The target is L-fuculose phosphate aldolase from Methanocaldococcus jannaschii.

Target sequence: MDKKQFIKICRKLYDRKYVVGSGGNVSVKEGDKIYLTPTGSILGFLKEDDIAEMDLDGNVIKGKPTSEKNLHLMIYRKRNDINAIIHTHSLISTFLSTINKEIELLTPEGKIFLKKIGYVDYYEAGSLKLAEETAKRDEDVIILKNHGVVCLGKDLIDAYIKVEVLEEQAKLTLLNLLVKK

Starting nanobody, numbered sequentially along the chain: EVQLVESGGGLVQPGGSLRLSCAASGFAFEFFYMSWVRQAPGKGLEWIGVIYASEETDYNPSLKSLVTISRDNSKNTLYLQMNSLRAEDTATYYCARALYYDGSIRRPRIDIWGQGTTVTVSS

Co-folded model of the target and the binder:
Amino acid sequence: MDKKQFIKICRKLYDRKYVVGSGGNVSVKEGDKIYLTPTGSILGFLKEDDIAEMDLDGNVIKGKPTSEKNLHLMIYRKRNDINAIIHTHSLISTFLSTINKEIELLTPEGKIFLKKIGYVDYYEAGSLKLAEETAKRDEDVIILKNHGVVCLGKDLIDAYIKVEVLEEQAKLTLLNLLVKK
Amino acid sequence: EVQLVESGGGLVQPGGSLRLSCAASGFAFEFFYMSWVRQAPGKGLEWIGVIYASEETDYNPSLKSLVTISRDNSKNTLYLQMNSLRAEDTATYYCARALYYDGSIRRPRIDIWGQGTTVTVSS
């Protein structure tokens, strides 16, 4: 697993303000091992040795994985085509969910990279119910109402592109709402 | 090593009740969907139900009134309570770990099976 890429992506998520404080988490699956950001971490401050590890049976191998480890595990157990998961608190995407506005795919990049956006009702962060309801979705991009977003990828770069493209579609959707007033 | 070991099977009178247990080890039990499946002599597999990690349940509609699936995550144990048993409930009962559950076809995707416990309903 490319730990330098993992840390670089975590830093980009933090620097671009997709996460605030200790919010957000990232994982990569390689073989039957899952590498995850640790619980309580600030993504912009992570070092390679901070990366937690667990197996596909839910056994922790190294460190203390993110409090959302169940959400990551359940998705990987269902989806053989997914090897990276990024959860962020992207501001505009999260805001639109609080007013029950669905994000519109207004550009070719939105349609190409996101395809279809899934939506999950509010559940307490870190709860088994949140993980279960999210894992039921078949979409690669999932809005967690009043909370944040989850982007799935075949690899970490693919998941990261979806994070960027999603937030841009959310901004365009908000601008459309403002212009139509 | 992932293991599922059923117990509690045996002979029971028609109209009686029985509680089966399944001891799980080798995995983080509290994070997995679990299921019960049965096979009557000479018949195919019949799904009984699934219990989510959150302890919510979904049952085979034909068995829903007869069974209750529960779990104790502190003991890594899955349970099947069966009531008002009939001769047709005679079967081998299997504990199973599910990868996920597709509610549209009401069938869990099972990756680990126990060896089963036999229940015989006979006067």
């Amino acid at each position: 697993m490319d730990k330098k890429q993992f840390i670089k992506i975590c830093r980009k998520l933090y620097d671009r303000k997709y996460v605030v404080g200790s919010g957000g988490n990232v994982s990569v699956k390689e073989g039957d091992k899952i590498y995850l950001t640790p619980t309580g971490s600030i993504l912009g401050f992570l070092k390679e040795d901070d990366i937690a590890e667990m197996d596909l049976d839910g056994n922790v191998i190294k460190g203390k994985p993110t409090s959302e480890k169940n959400l990551h595990l359940m998705i990987y157990r269902k989806r053989n085509d997914i090897n990276a998961i990024i959860h962020t608190h992207s501001l505009i995407s999260t805001f639109l969910s609080t007013i029950n506005k669905e994000i519109e795919l207004l550009t070719p990049e939105g349609k190409i990279f996101l395809k279809k956006i899934g939506y999950v009702d509010y559940y307490e962060a870190g709860s088994l119910k949140l993980a279960e309801e999210t894992a039921k979705r078949d979409e690669d991009v999932i809005i967690l109402k009043n909370h944040g977003v989850v982007c799935l990828g075949k690899d970490l770069i693919d998941a990261y592109i979806k994070v960027e493209v999603l937030e841009e579609q959310a901004k365009l959707t908000l601008l459309n709402l403002l212009v139509k007033k | 090593e992932v293991q599922l070991v059923e117990s509690g099977g045996g002979l029971v009178q028609p109209g009686g009740s029985l509680r089966l247990s399944c001891a799980a080890s080798g995995f983080a039990f509290e994070f997995f969907y679990m299921s019960w499946v049965r096979q009557a002599p000479g018949k195919g597999l019949e799904w009984i139900g699934v219990i989510y990690a959150s302890e919510e349940t979904d049952y085979n509609p034909s068995l829903k009134s007869l069974v209750t699936i529960s779990r104790d995550n502190s003991k890594n144990t899955l349970y099947l309570q069966m009531n008002s048993l009939r001769a047709e409930d005679t079967a081998t009962y299997y504990c199973a770990r599910a990868l996920y559950y597709d509610g549209s076809i009401r069938r869990p995707r099972i990756d680990i099976w126990g060896q089963g416990t036999t229940v015989t309903v006979s006067s």

Every structure described here, and every gain, loss or unchanged result, is computed rather than measured.

The first round combines A53P in CDR2 with D111N in CDR3, and the calculation strongly favors the pair. The starting nanobody has no reliable placement on the target, whereas the variant settles with P53 against the target's helical residues M74 and L128. Proline offers these nonpolar side chains a compact ring and may also stiffen the loop. N111 makes no lasting contact, but removing a charge could matter indirectly, so the credit belongs to the pair. This variant becomes the current lead.

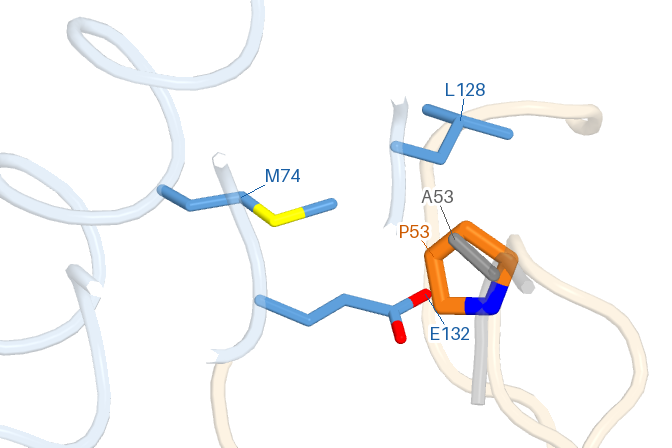
A53P beside target M74, L128 and E132, with the old side chain in gray, the new one in orange and target residues in blue. These views use one predicted model apiece and draw its polar contacts as dashes; only those that persist from model to model count as bonds in the text.

Round two brings P53H and, in CDR3, Y100Q, which together are strongly disfavored. In the current lead, P53 rests on target M74 and L128, and Y100 lies against target K78. The variant cannot be placed with confidence. Both replacements plausibly offer poorer nonpolar packing, though their effects cannot be separated, and neither is kept.

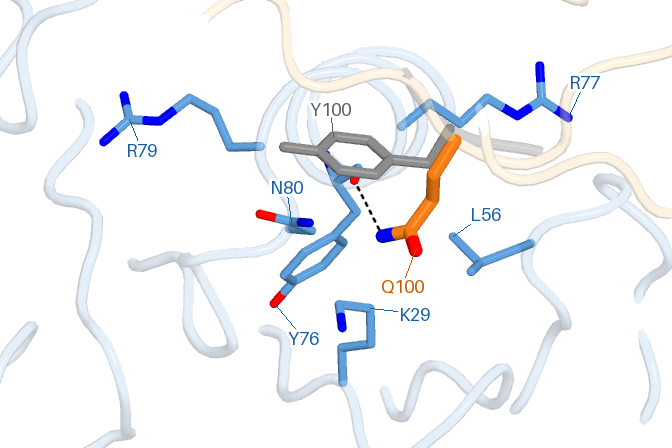
Y100Q, with the old binder laid onto the new pose, and target K29, L56, Y76, R77, R79 and N80.

Pairing Y100Q with the CDR1 mutation F32H is also heavily disfavored by the calculation. The lead's F32 sits against target D57 and R77, where a loop meets a helix. Aromatic rings pack well along arginine and lysine side chains, and making both binder positions more polar may undermine that packing. No dependable pose emerges to confirm this.

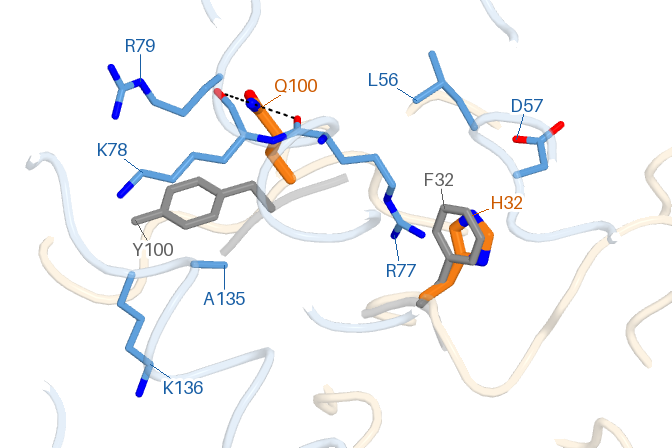
F32H and Y100Q with target residues including D57, R77 and K78.

Round four tries F31N with F32R, and the result is strongly disfavored. In the lead, F31 touches target K69, N70 and L128 while its backbone hydrogen-bonds to target R77. N31 keeps that bond and trades the packing for hydrogen bonds to N70 and R77. R32 forms a salt bridge with target D57 but brings positive charge close to R77. Meanwhile, binder A28 and R97 lose their bonds to D57, and binder L99 leaves R77. The new polar contacts appear to come at the expense of an existing network.

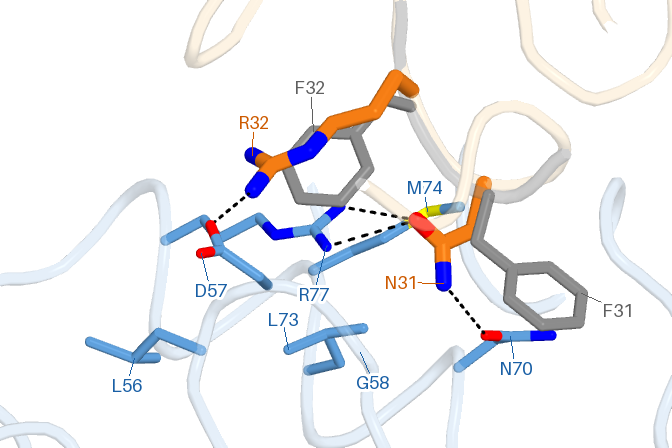
F31N and F32R with target residues including D57, N70 and R77.

Y52A in CDR2, together with Y100F, is about neutral in the calculation, so the current lead stays. Y52 leans on target E132, which alanine only grazes. F100 meets target K78 as tyrosine does, and binder E56 gains packing against target K129. Neither the ring at 52 nor the hydroxyl at 100 seems essential, although opposing effects could be cancelling.

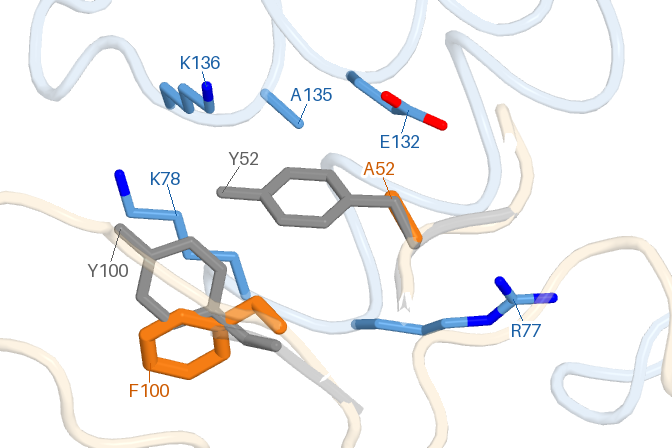
Y52A and Y100F with target R77, K78, E132, A135 and K136.

In round six, the CDR1 mutations E30M and F31R are disfavored. Position 30 only brushes target L128 with either side chain. R31 touches and hydrogen-bonds to target N70, but places its charge near target K69, a likely source of repulsion. Binder A28 loses its hold on target D57 and G58, and L99 its contact with target R77. New contacts from binder Y52 and E56 to target K136 evidently do not compensate.

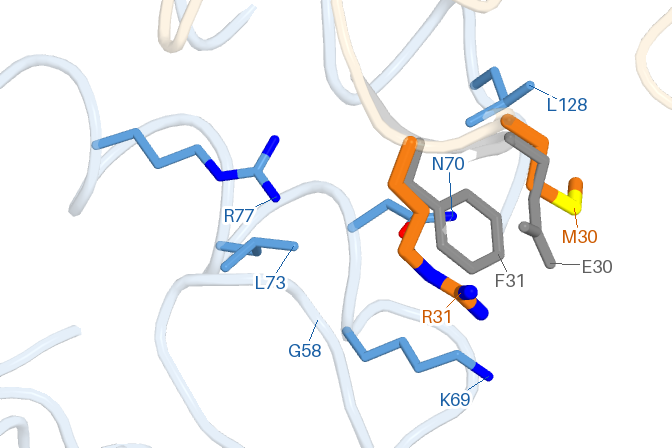
E30M and F31R with target residues including K69, N70, R77 and L128.

Next comes F31L alone, which the calculation disfavors. Leucine preserves the backbone hydrogen bond to target R77 and the contact with target N70, and it reaches L73 in place of K69 and L128. With no second mutation involved, this shows that hydrophobic character alone is not enough to replace phenylalanine here.

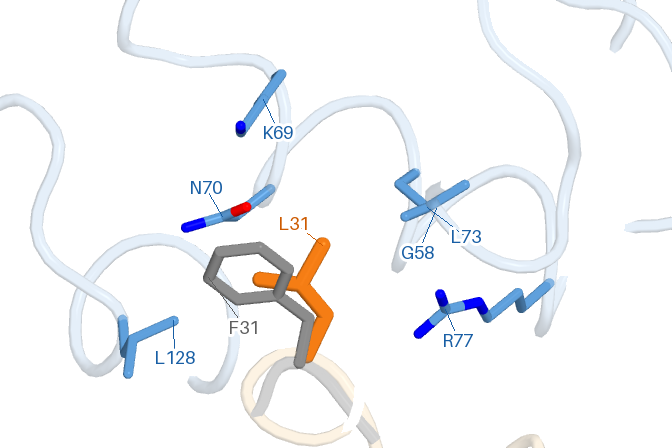
F31L with target G58, K69, N70, L73, R77 and L128.

Round eight joins F31Y to R97N in CDR3, a combination disfavored by a wide margin. Tyrosine adds a hydroxyl to the ring that lies against target K69, N70 and L128. Asparagine lacks both the reach and the charge that let R97 form a salt bridge with target D57. Either change could be responsible, and the variant's placement is too uncertain to say which.

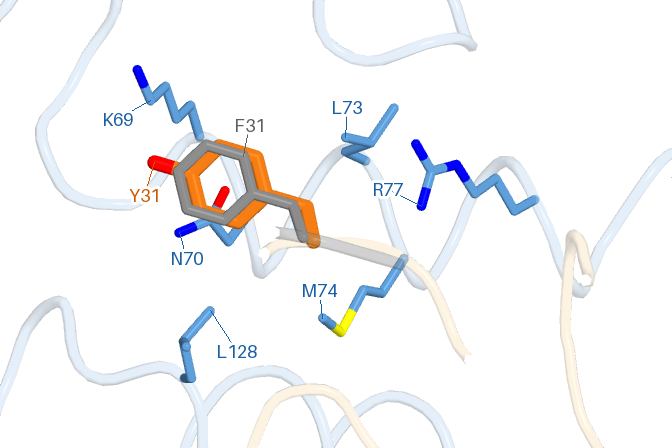
F31Y with target K69, N70, L73, M74, R77 and L128.

A28N in CDR1 and Y52H in CDR2 are likewise strongly disfavored. A28 lies against target G58 and shares a backbone-to-backbone hydrogen bond with target D57. N28 instead uses its side chain to bond to target N59 and the backbone of D57 and G58, while H52 adds a hydrogen bond to target E132. However, binder R97 loses its salt bridge and F31 parts from target K69 and L128. A larger residue at 28 may hold the two backbones apart and disturb the neighboring contacts.

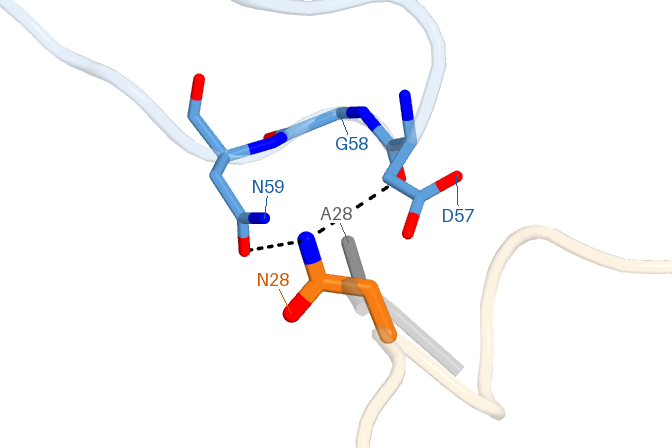
A28N with target D57, G58 and N59.

Round ten introduces F32W and, in CDR2, E56P, and the calculation disfavors them sharply. Tryptophan enlarges the ring facing target D57 and R77. Proline removes the carboxylate with which E56 pairs with target K129, and it restricts the loop's backbone. The model finds no convincing pose, leaving the cause unresolved.

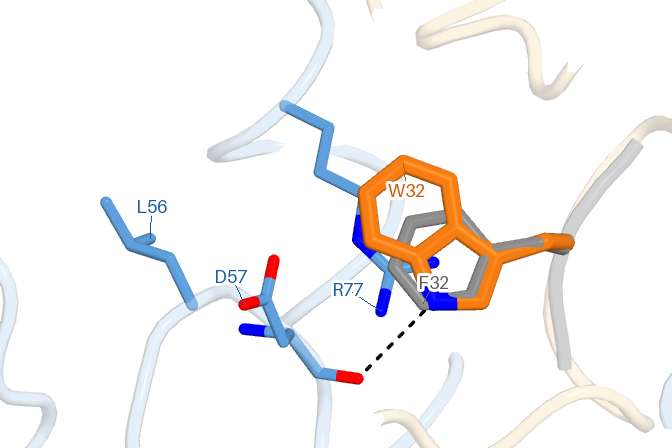
F32W with target L56, D57 and R77.

The single mutation P53L is strongly disfavored. Leucine might seem a natural partner for target M74 and L128, yet the well-defined pose seen with proline disappears. Designs with alanine or histidine here also lack one, which suggests that proline's shape or backbone constraint matters beyond its nonpolar surface.

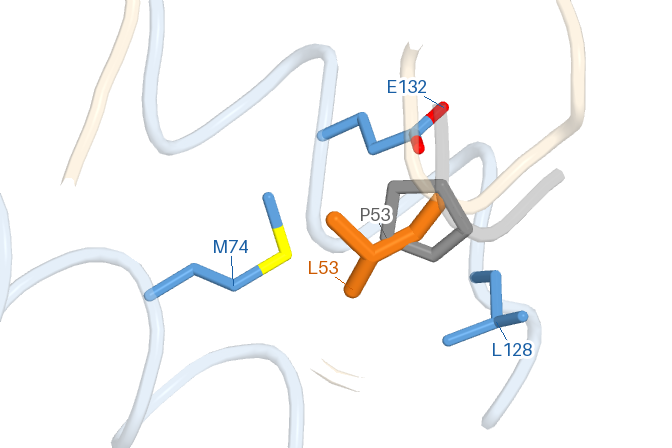
P53L with target M74, L128 and E132.

In round twelve, A28I with the CDR3 mutation L99M is disfavored by the calculation. M99 lies against target R77 as leucine does. I28 touches target N59 but gives up alanine's contacts with D57 and G58. The nanobody shifts: its F31 leaves target K69, N70 and L128 for G58, while its Y52 and E56 reach target K136. As with asparagine, bulk at 28 may prevent a close backbone approach, though neither substitution is tested alone.

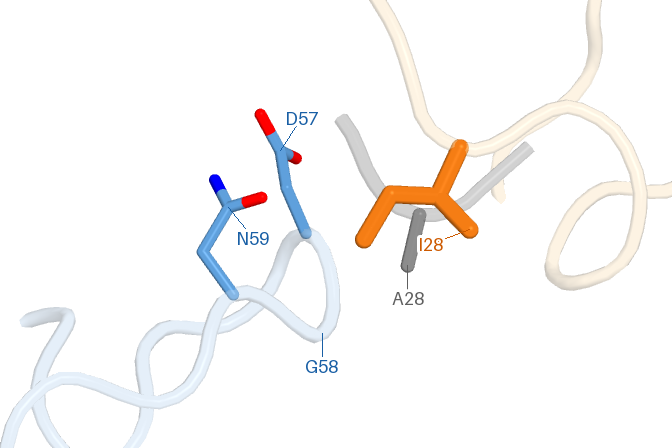
A28I with target D57, G58 and N59.

E56D and Y100F, made on the lead that has stood since round one, are favored by the calculation. D56 retains the salt bridge with target K129 and remains near the like charge of target E132. F100 keeps the packing on target K78. These unchanged contacts do not explain the gain, and neither mutation can be credited alone. Both pass into the current lead.

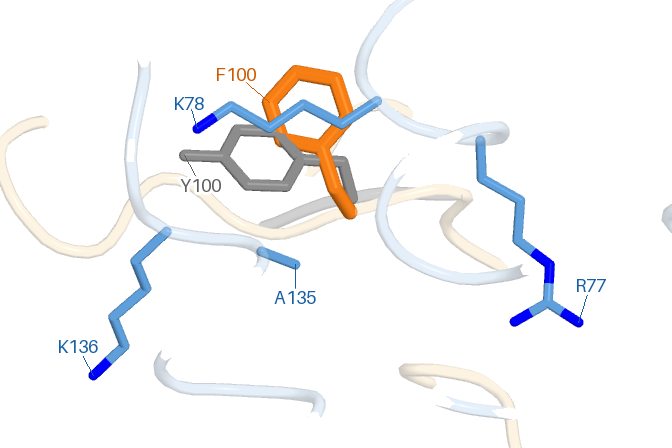
Y100F with target R77, K78, A135 and K136.

Round fourteen makes the single mutation F31T, and it is favored. Threonine gives up the ring's packing on target K69, N70 and L128, but adds a side-chain hydrogen bond to target R77 alongside the backbone one. In CDR3, F100 now reaches target A135 and K136, and R109 settles against target K78. A small polar residue may let the nanobody seat more closely on that side. Asparagine also bonds to R77 in the disfavored F31N and F32R pair, so that bond is no guarantee of improvement. T31 joins the current lead.

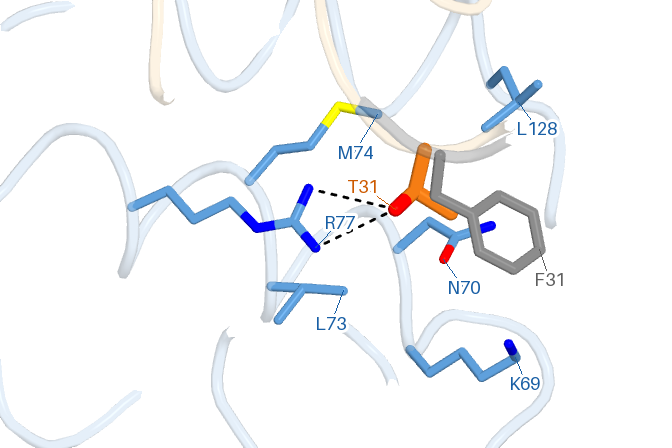
F31T with target K69, N70, L73, M74, R77 and L128.

E30I is neither clearly favored nor disfavored. Isoleucine makes real contact with target L128, which glutamate only skims, but binder G26 loses its backbone hydrogen bond to target N59. The two changes may offset each other, and the lead keeps E30.

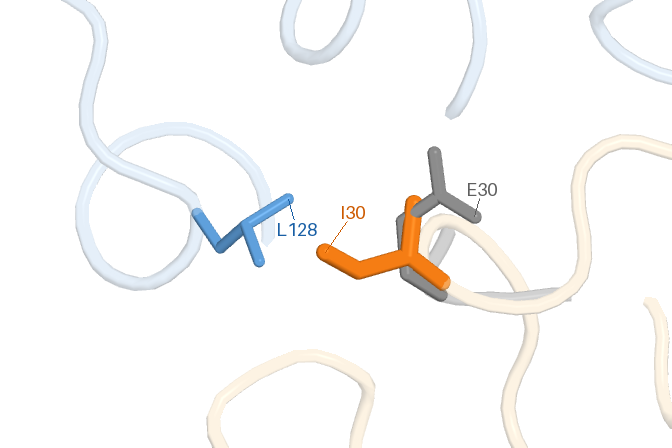
E30I with target L128.

Round sixteen combines F32W with Y52S and leaves the calculated result essentially unchanged. W32 maintains the packing on target D57 and R77 and adds a hydrogen bond to the D57 backbone. S52 replaces packing on target E132 with a hydrogen bond. In exchange, F100 withdraws from target A135 and K136, and R109 loses its bond to the backbone of target K78. Tryptophan's acceptability here points toward E56P as the problem in round ten, although the two leads differ. Neither mutation is carried forward.

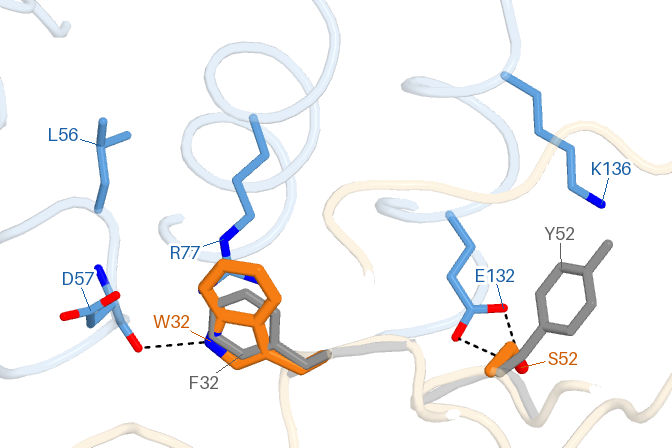
F32W and Y52S with target L56, D57, R77, E132 and K136.

The best design of the series carries F31T, A53P, E56D, Y100F and D111N. It is strongly favored over the start and has a confidently predicted interface.

Final sequence: EVQLVESGGGLVQPGGSLRLSCAASGFAFETFYMSWVRQAPGKGLEWIGVIYPSEDTDYNPSLKSLVTISRDNSKNTLYLQMNSLRAEDTATYYCARALFYDGSIRRPRINIWGQGTTVTVSS

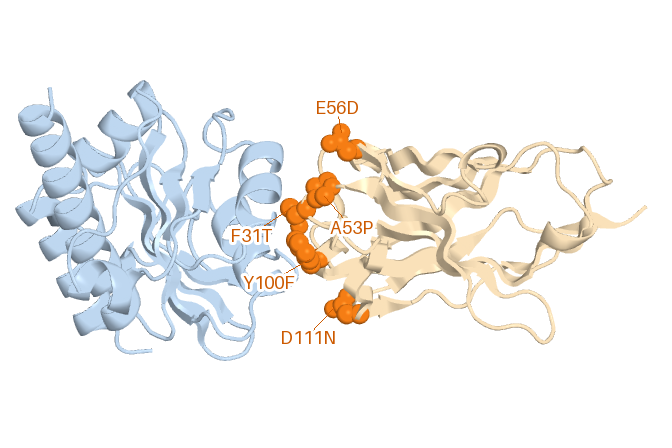
The whole final complex, with the target in pale blue, the binder in pale orange and side chains that differ from the start as orange spheres.

The predictions favor a binder that holds the target's D57 to N59 loop and the nearby helical R77 together. Binder G26 and A28 bond to that loop through their backbones, and a small side chain at 28 appears to suit this approach. F27 and F32 provide aromatic packing on target D57, and R97 supplies its countercharge. Target R77 is met by binder F32, L99 and T31, with small, hydrogen-bonding threonine the best residue tried at 31.

Along the target's helices, the predictions favor proline at binder position 53 against M74 and L128. The preferred design also has S54 hydrogen-bonded to target E132, an acidic residue at 56 paired with target K129, an aromatic ring at 100 against target K78, A135 and K136, and R109 bonded to the target backbone at R77 and K78. Binder positions 30 and 52 appear more tolerant.

The changes to avoid are replacing P53 and placing leucine at 31. On the less direct evidence of paired mutations, the predictions also weigh against bulk at 28, arginine at 31 or 32 near the target's positive charges, glutamine at 100, proline at 56 and loss of the charge at 97. New hydrogen bonds bring no predicted benefit in the variants that give up the established contacts around target D57.